# Changing a minibinder against beta-galactoside alpha-2,6-sialyltransferase 1

Target sialyltransferase sequence: MENPFCLHYLNDHDAVLRFNGAPTANFQQDVGTKTTIRLMNSQLITTEKRFLKDSLYNEGILIVWDPAVYHSDIPKWYQNPDYNFFNNYKSYRKLNPSQPFYILKPQMPWELWDILQEIAPESIQPNPPSSGMLGIIIMMTLCDRVDIYEFLPSKRKTDVCYYYQKFFDSACTMGAYHPLLYEKNLVKYLNEGTDEDIYLLGKVTLPGFRTIRC

Starting binder, 73 residues: MKIKEPPAFIYDPDDDLDIEELEEESEELKEMLRNNDGDDEDEKKSIILQLMAARLSLYAKKQGGSAGNIEIE

Here is the predicted structure of the unmutated complex.
């Protein structure tokens, strides 16, 4: 199970985004126990038996996204999402009415895909971006500096199969649903940290969008 | 289905540019990217980051106050 998360610092604030069911209790190697945002795919919400019961899902802002078909309008998407998480979403909201819990508009992941395709020199996989890439973009919008862990392979995770082996090594030959090769190539290209940080810690550092537009 | 407009958490906090200005900026940045053949890596990275920021700001403004999220009752 991958447990990617971001740690970063704003001028006066720290914020942490975690993915899916990534735990907060095992922190000997991680920074802090804080979770500011938990980004979850609709498959997790639909299939996780303890979603309504586990206190892991009661901290911070919850966000769910569903890999809708391209250019779906919201009414059509609501009738036929990729994973029908809506009953569990409504149940969670009823049980936790004060907990911030949002659904990414199904157009947002595809807007990011369009941006990635504009940057890429060749056609990229025509599926929504990964949760990892979505999380990176969310944090770049909110923070001045974003540290991303375990998005790129490290010596600790080199036995994990990703189709970006053309980029780092040839551990996997299978295609991926998401345009992961371009996501990882782009993130590595934009990295302001060192290659040693990637190799040893699986860490990249990106600037936040607010620092770019100033 | 009912959609509530929650506070947005994904949008550019600097709203000095309107939609037309962001569209123009985005097109200029795309042209700059096409014309950058990699001779200046720092400039190319800067163009890419600015294009992403401009495009996400443009998306946020077109969506109104709840860019990137919804609630369902």
């Amino acid at each position: 199970m991958e447990n990617p998360f971001c740690l970063h610092y704003l001028n006066d604030h720290d914020a942490v985004l975690r993915f899916n069911g990534a735990p907060t209790a095992n922190f000997q190697q991680d920074v802090g126990t804080k979770t500011t945002i938990r980004l979850m795919n609709s498959q997790l919400i639909t299939t996780e038996k303890r979603f309504l019961k586990d206190s892991l899902y009661n901290e911070g802002i919850l966000i769910v996204w569903d890999p809708a078909v391209y250019h779906s309008d919201i009414p059509k998407w609501y009738q036929n999402p990729d994973y029908n998480f809506f009953n569990n979403y409504k149940s969670y909201r009823k049980l936790n009415p004060s907990q911030p819990f949002y659904i990414l508009k199904p157009q947002m992941p595809w807007e990011l895909w369009d941006i990635l395709q504009e940057i890429a020199p060749e056609s990229i996989q025509p599926n929504p971006p990964s949760s990892g890439m979505l999380g990176i973009i969310i944090m770049m919008t909110l923070c001045d500096r974003v540290d991303i862990y375990e998005f790129l392979p490290s010596k600790r995770k080199t036995d994990v199969c990703y189709y970006y082996q053309k980029f780092f090594d040839s551990a996997c030959t299978m295609g991926a649903y998401h345009p992961l090769l371009y996501e990882k190539n782009l993130v590595k290209y934009l990295n302001e940290g060192t290659d040693e940080d990637i190799y040893l810690l699986g860490k990249v550092t990106l600037p936040g969008f607010r620092t770019i537009r100033c | 289905m009912k959609i509530k407009e929650p506070p947005a958490f994904i949008y550019d906090p600097d709203d000095d540019l309107d939609i037309e200005e962001l569209e123009e900026e985005s097109e200029e940045l795309k042209e700059m990217l096409r014309n950058n053949d990699g001779d200046d890596e720092d400039e190319k990275k800067s163009i890419i980051l600015q294009l992403m920021a401009a495009r996400l700001s443009l998306y946020a403004k077109k969506q109104g106050g709840s860019a990137g999220n919804i609630e369902i009752e």

The target's site is largely hydrophobic, with charged residues among the nonpolar ones. The binder's second helix lies across target I115, I119, L190 and F209, its last strand pairs with target I103, and an early loop reaches target I63 and I138. Every structure and binding outcome here is computed, and none is measured. Changed positions always belong to the binder.

## Round 1

The changes are P to G at position 6, I to F at 10, Q to M at 50 and A to H at 53. The old residues touch target Y102, T141, I212 and F209, respectively. Is the result a better or a worse binder?

A better one, by prediction, and it becomes the running best. Binder F10 reaches target M108, I137 and I138, while M50 and H53 keep their predecessors' partners and G6 only grazes its own. The ring plausibly fills a hydrophobic patch, though no change can take the credit alone.

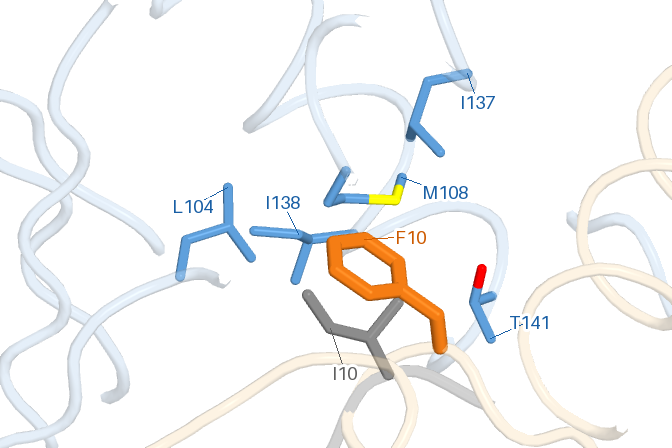
I to F at position 10, with the old side chain gray, the new one orange, and target residues including M108, I137 and I138 blue. Each close-up shows one of several predicted models, with close polar atoms joined by dashes; only those that persist from model to model count as bonds in the text.

## Round 2

In the second helix, binder R55 forms salt bridges with target E111 and E118, and L56 touches target I115, I137 and F209. Is R to H at position 55, with L to I at 56, harmful or helpful?

Harmful, the prediction suggests. Binder H55 loses the salt bridges, probably because histidine is shorter and mostly neutral, and I56 loses target I115.

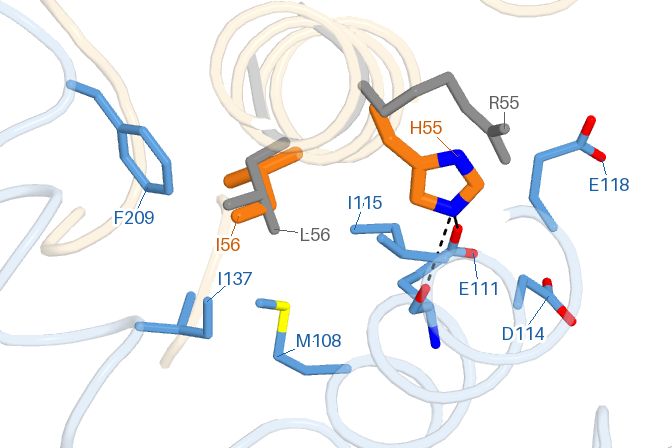
R to H at position 55 and L to I at 56, with target E111, I115 and E118.

## Round 3

The changes are F to Y at position 10, L to K at 49, Q to S at 63 and E to R at 71. Binder F10 occupies its patch, L49 touches target L190, P207 and I212, Q63 hydrogen-bonds to target K105, and E71 pairs with target R93. Is the variant a weaker or stronger partner?

Weaker, as modelled. Binder Y10 keeps only target M108, S63 loses the hydrogen bond, and R71 faces a like charge. Together these may outweigh a new salt bridge from K49 to target E192.

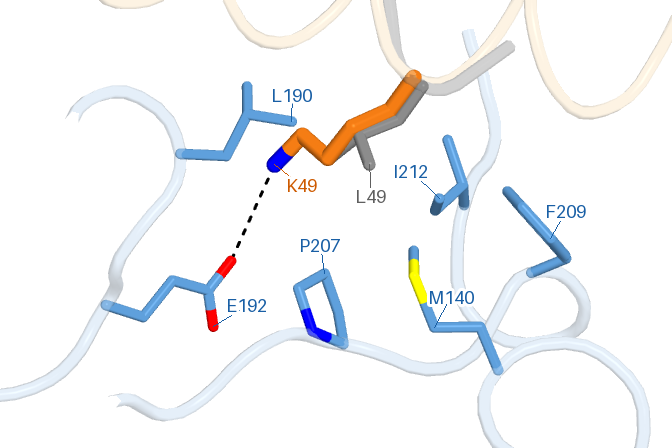
L to K at position 49, with target L190, E192, P207 and I212.

## Round 4

The changes are P to I at position 7, F to L at 10, K to I at 44 and G to Q at 68. Besides F10 in its patch, binder P7 touches target Y102, K44 grazes target Y189, and G68 shares a backbone hydrogen bond with target K105. Which way does affinity shift?

Downward, by prediction. Binder L10 misses target I137 and I138, and backbone hydrogen bonds vanish at binder positions 68 and 70. Both the loop and the strand probably sit less snugly.

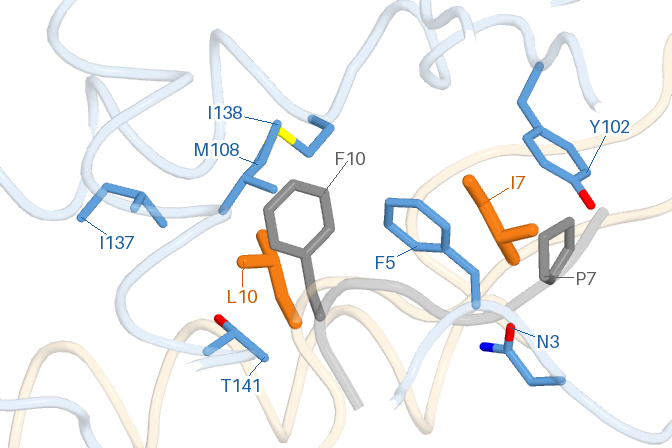
F to L at position 10 and P to I at 7, with target Y102, M108 and T141.

## Round 5

Binder D14, in the loop, has no steady partner, while helical I48 rests against target I119, Y189 and L190. Does D to W at position 14, with I to W at 48, make a better or a worse binder?

A worse one, as computed. Binder W48 trades target Y189 for L186, and binder E27 comes near the like-charged target E118. The bulky ring may disturb how the helices sit.

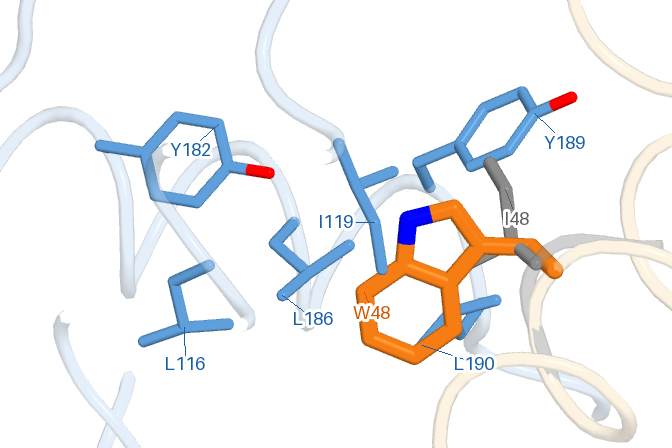
I to W at position 48, with target I119, L186, Y189 and L190.

## Round 6

The changes are E to R at position 5, D to N at 14, L to Y at 33 and L to A at 49. Binder E5 pairs with target K105, D14 is unengaged, L33 touches target I119, and L49 touches target L190, P207 and I212. Are they harmful or helpful?

Very harmful, the prediction indicates. Binder A49 keeps only target I212, nearby K45 and I48 lose contacts, and R5 has no partner. Alanine likely leaves a hydrophobic gap, although its effect is not isolated.

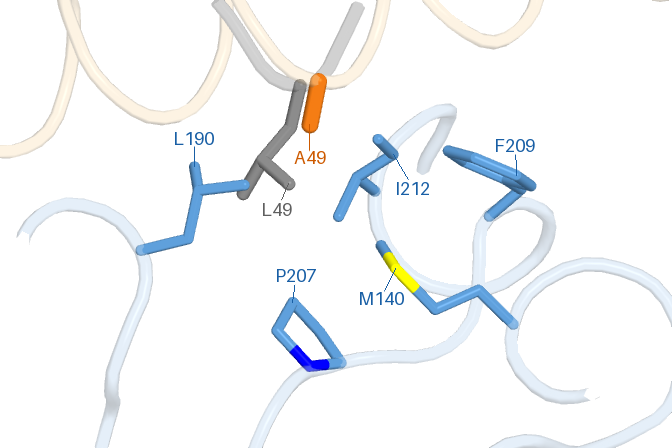
L to A at position 49, with target L190, P207 and I212.

## Round 7

Binder E41 hydrogen-bonds to target Y189, and terminal E73 brushes target K90. Does E to L at position 41, with E to W at 73, give a weaker or stronger partner?

A far weaker one, by prediction. The variant cannot be placed reliably on the target, so contacts offer no explanation.

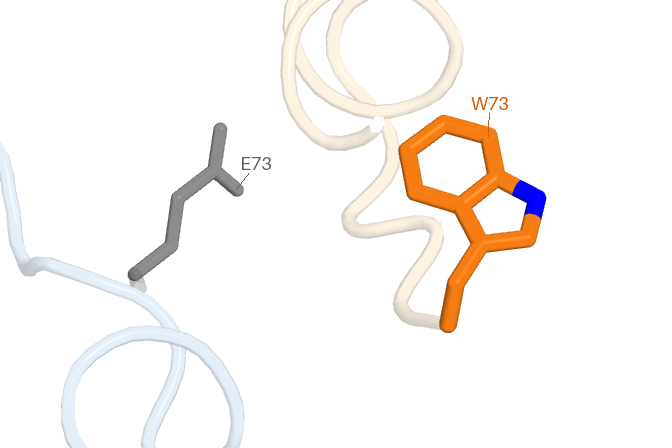
E to W at position 73, laid onto the earlier pose, with no target residue near enough to draw.

## Round 8

The changes are F to E at position 9, M to F at 50, H to M at 53 and E to T at 73. Binder F9 touches target I63 and Y102, and the others meet target I212, F209 and, faintly, K90. In which direction does affinity move?

Sharply downward, as modelled. The binder shifts, its E9 finds no partner, and its F10 loses target M108 and I138. A charge probably suits this nonpolar surface poorly.

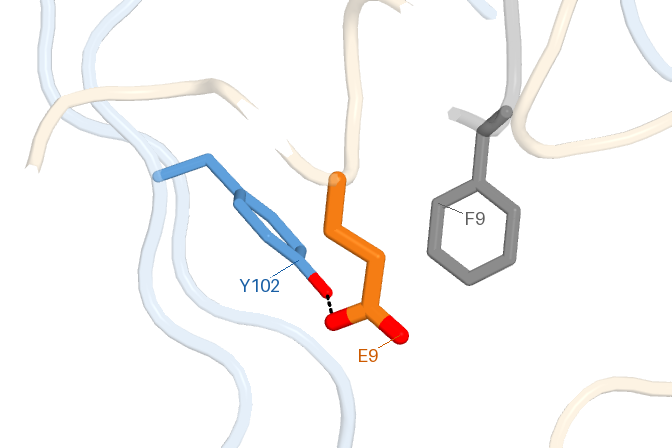
F to E at position 9, with target Y102 and the old binder laid onto the new pose.

## Round 9

Binder E5, in the first strand, forms a salt bridge with target K105, while loop residue D15 has no steady contact. Does E to Y at position 5, with D to M at 15, make a better or a worse binder?

A better one, by prediction, and it becomes the running best. Binder Y5 only skims target I74, but M15 lies against target R213, M50 gains a backbone hydrogen bond to that arginine, and F9 reaches target L142. A better-seated loop may outweigh the lost contacts with target K105.

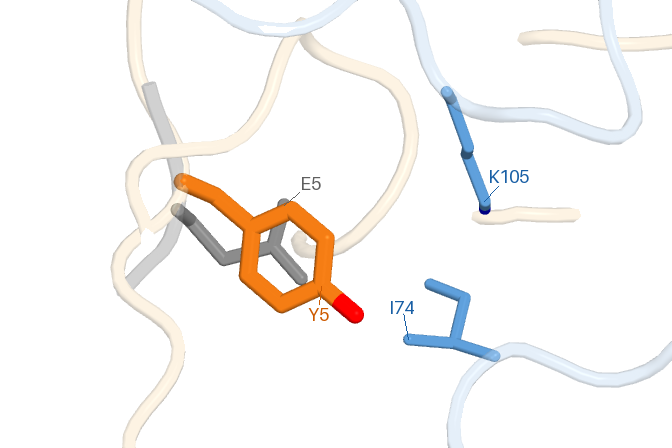
E to Y at position 5, with target I74 and K105.

## Round 10

The changes are F to S at position 9, E to R at 25, K to M at 44 and R to K at 55. Binder F9 now touches target I61, I63, I138 and L142, and K44 touches target Y189. Binder E25 pairs with target R213, and R55 with target E111 and E118. Is this harmful or helpful?

Harmful, as computed. Binder S9 has no lasting contact, and the salt bridges to target R213 and E111 disappear. Any of these losses could contribute.

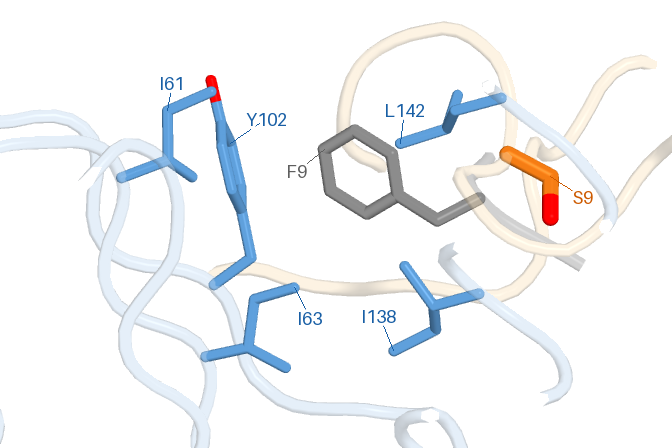
F to S at position 9, with target I61, I63, I138 and L142.

## Round 11

Binder F10 now nestles among target L104, M108, L134, I137 and I138, and K44 leans on target Y189. Does F to V at position 10, with K to F at 44, give a weaker or stronger partner?

Weaker, the prediction suggests. Binder V10 keeps only target M108 and seems too small for the patch. Binder F44 still meets target Y189, but E41 loses its hydrogen bond there.

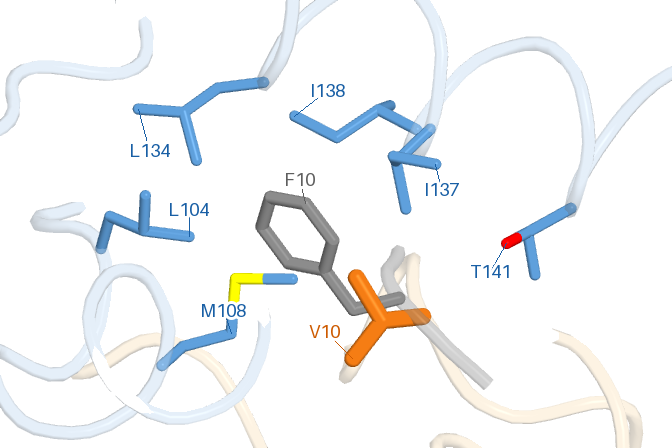
F to V at position 10, with target L104, M108, L134, I137 and I138.

## Round 12

The changes are M to L at position 1, M to D at 15, K to Q at 45 and A to Y at 67. Binder M1 touches target I74, P75 and Y78, M15 meets target R213, K45 holds target Y189 and L190, and A67 grazes target K105. Which way does affinity go?

Predicted affinity drops. Binder Q45 preserves the old contacts and D15 forms a salt bridge with target R213, but L1 keeps only target Y78 and F9 loses target I138. The new charge pair apparently cannot offset the losses.

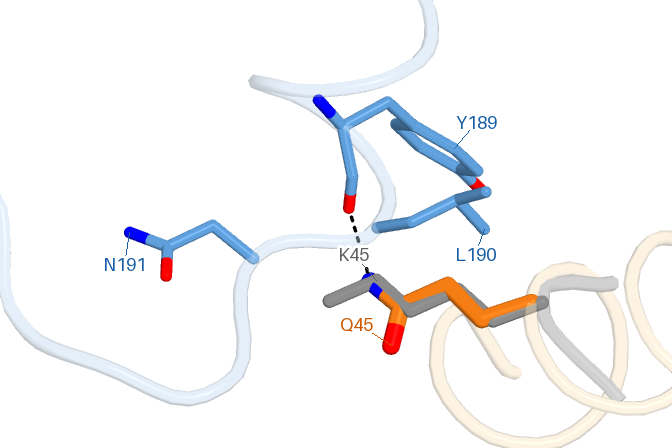
K to Q at position 45, with target Y189, L190 and N191.

## Round 13

Binder loop residues Y11 and A67 lightly touch target T141 and K105, respectively. Does Y to E at position 11, with A to G at 67, make a better or a worse binder?

A worse one, as modelled. Binder S66 loses its hydrogen bond to target K105, and N69 leaves target Y102 and L104. Glycine may loosen this stretch, but the changed residues' own contacts explain little.

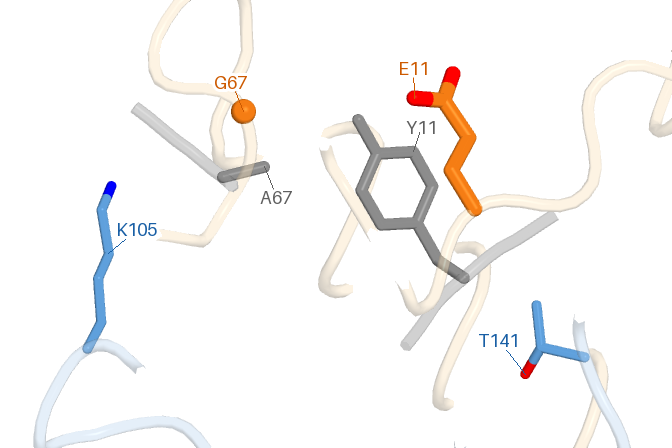
Y to E at position 11 and A to G at 67, with target K105 and T141.

## Round 14

Binder F9 covers target I61, I63, I138 and L142, while M50 engages target I212 and R213. Is F to I at position 9, with M to Q at 50, harmful or helpful?

Harmful, by prediction. Binder I9 retains only target I138, and Q50 scarcely reaches target I212. Thinner hydrophobic packing at either site could be responsible.

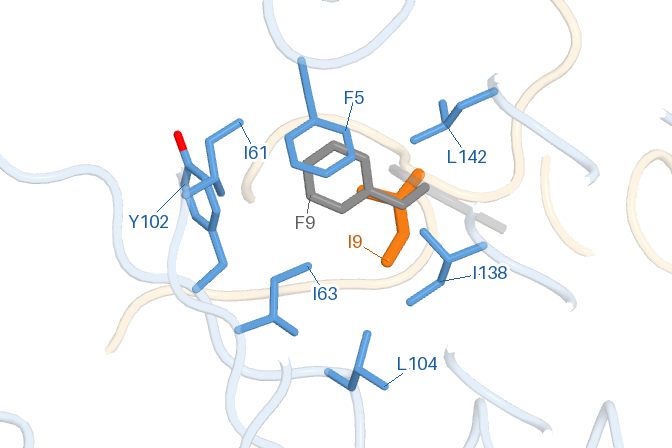
F to I at position 9, with target I61, I63, I138 and L142.

## Round 15

Binder D14 brushes target F5, and helical Q63 hydrogen-bonds to target K105. Does D to L at position 14, with Q to E at 63, give a weaker or stronger partner?

Weaker, as computed. Binder E63 gains a salt bridge with target K105, but L14 finds no partner, and binder M1, F9 and N69 each lose some packing. The contacts point to no clear cause.

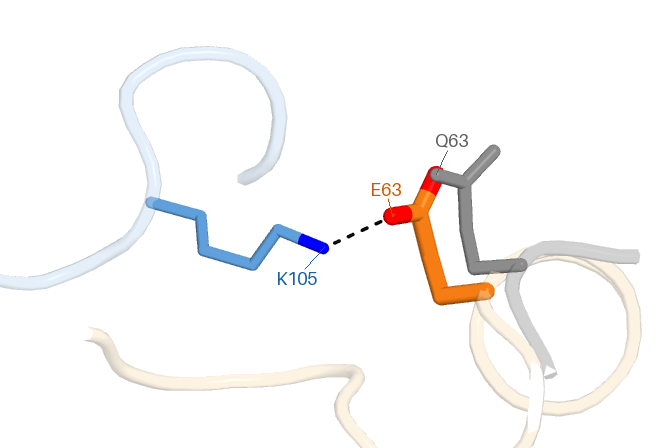
Q to E at position 63, with target K105.

## What this target wants

The best design carries the changes from rounds 1 and 9 and is predicted to bind far better than the start, with a confidently modelled interface.

Final sequence: MKIKYGPAFFYDPDMDLDIEELEEESEELKEMLRNNDGDDEDEKKSIILMLMHARLSLYAKKQGGSAGNIEIE

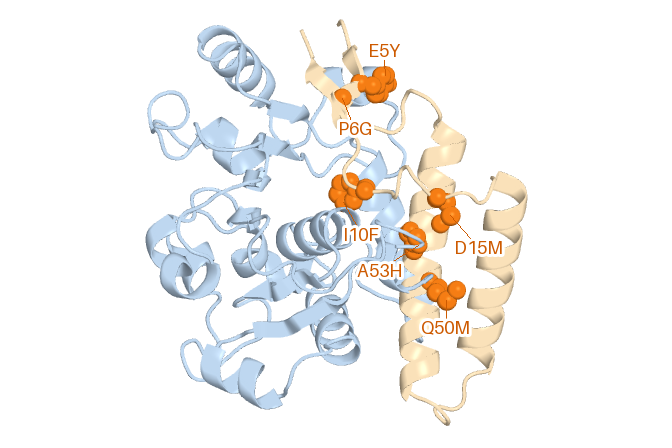
The final complex, with the target pale blue, the binder pale orange and side chains that differ from the start as orange spheres.

Because changes always come in groups, preferences at single positions are inferences. The predictions favor phenylalanine at binder positions 9 and 10, covering the hydrophobic surface around target I138. Along the second helix they favor medium-sized nonpolar side chains (binder I48, L49, M50, M52 and L56) against target I115, I119, L190, F209 and I212.

Around that core, they favor binder R55 between target E111 and E118, binder E71 opposite target R93, and binder M15, E25 and H53 around target R213. They also favor keeping the hydrogen bond from binder E41 to target Y189, and the backbone pairing of binder I70 with target I103.

The predictions disfavor variants with smaller or more polar residues at binder positions 9 and 10, tryptophan at 48, alanine or lysine at 49, shorter side chains at 55, or reversed charges at 25 and 71. An added salt bridge does not rescue designs that lose packing elsewhere.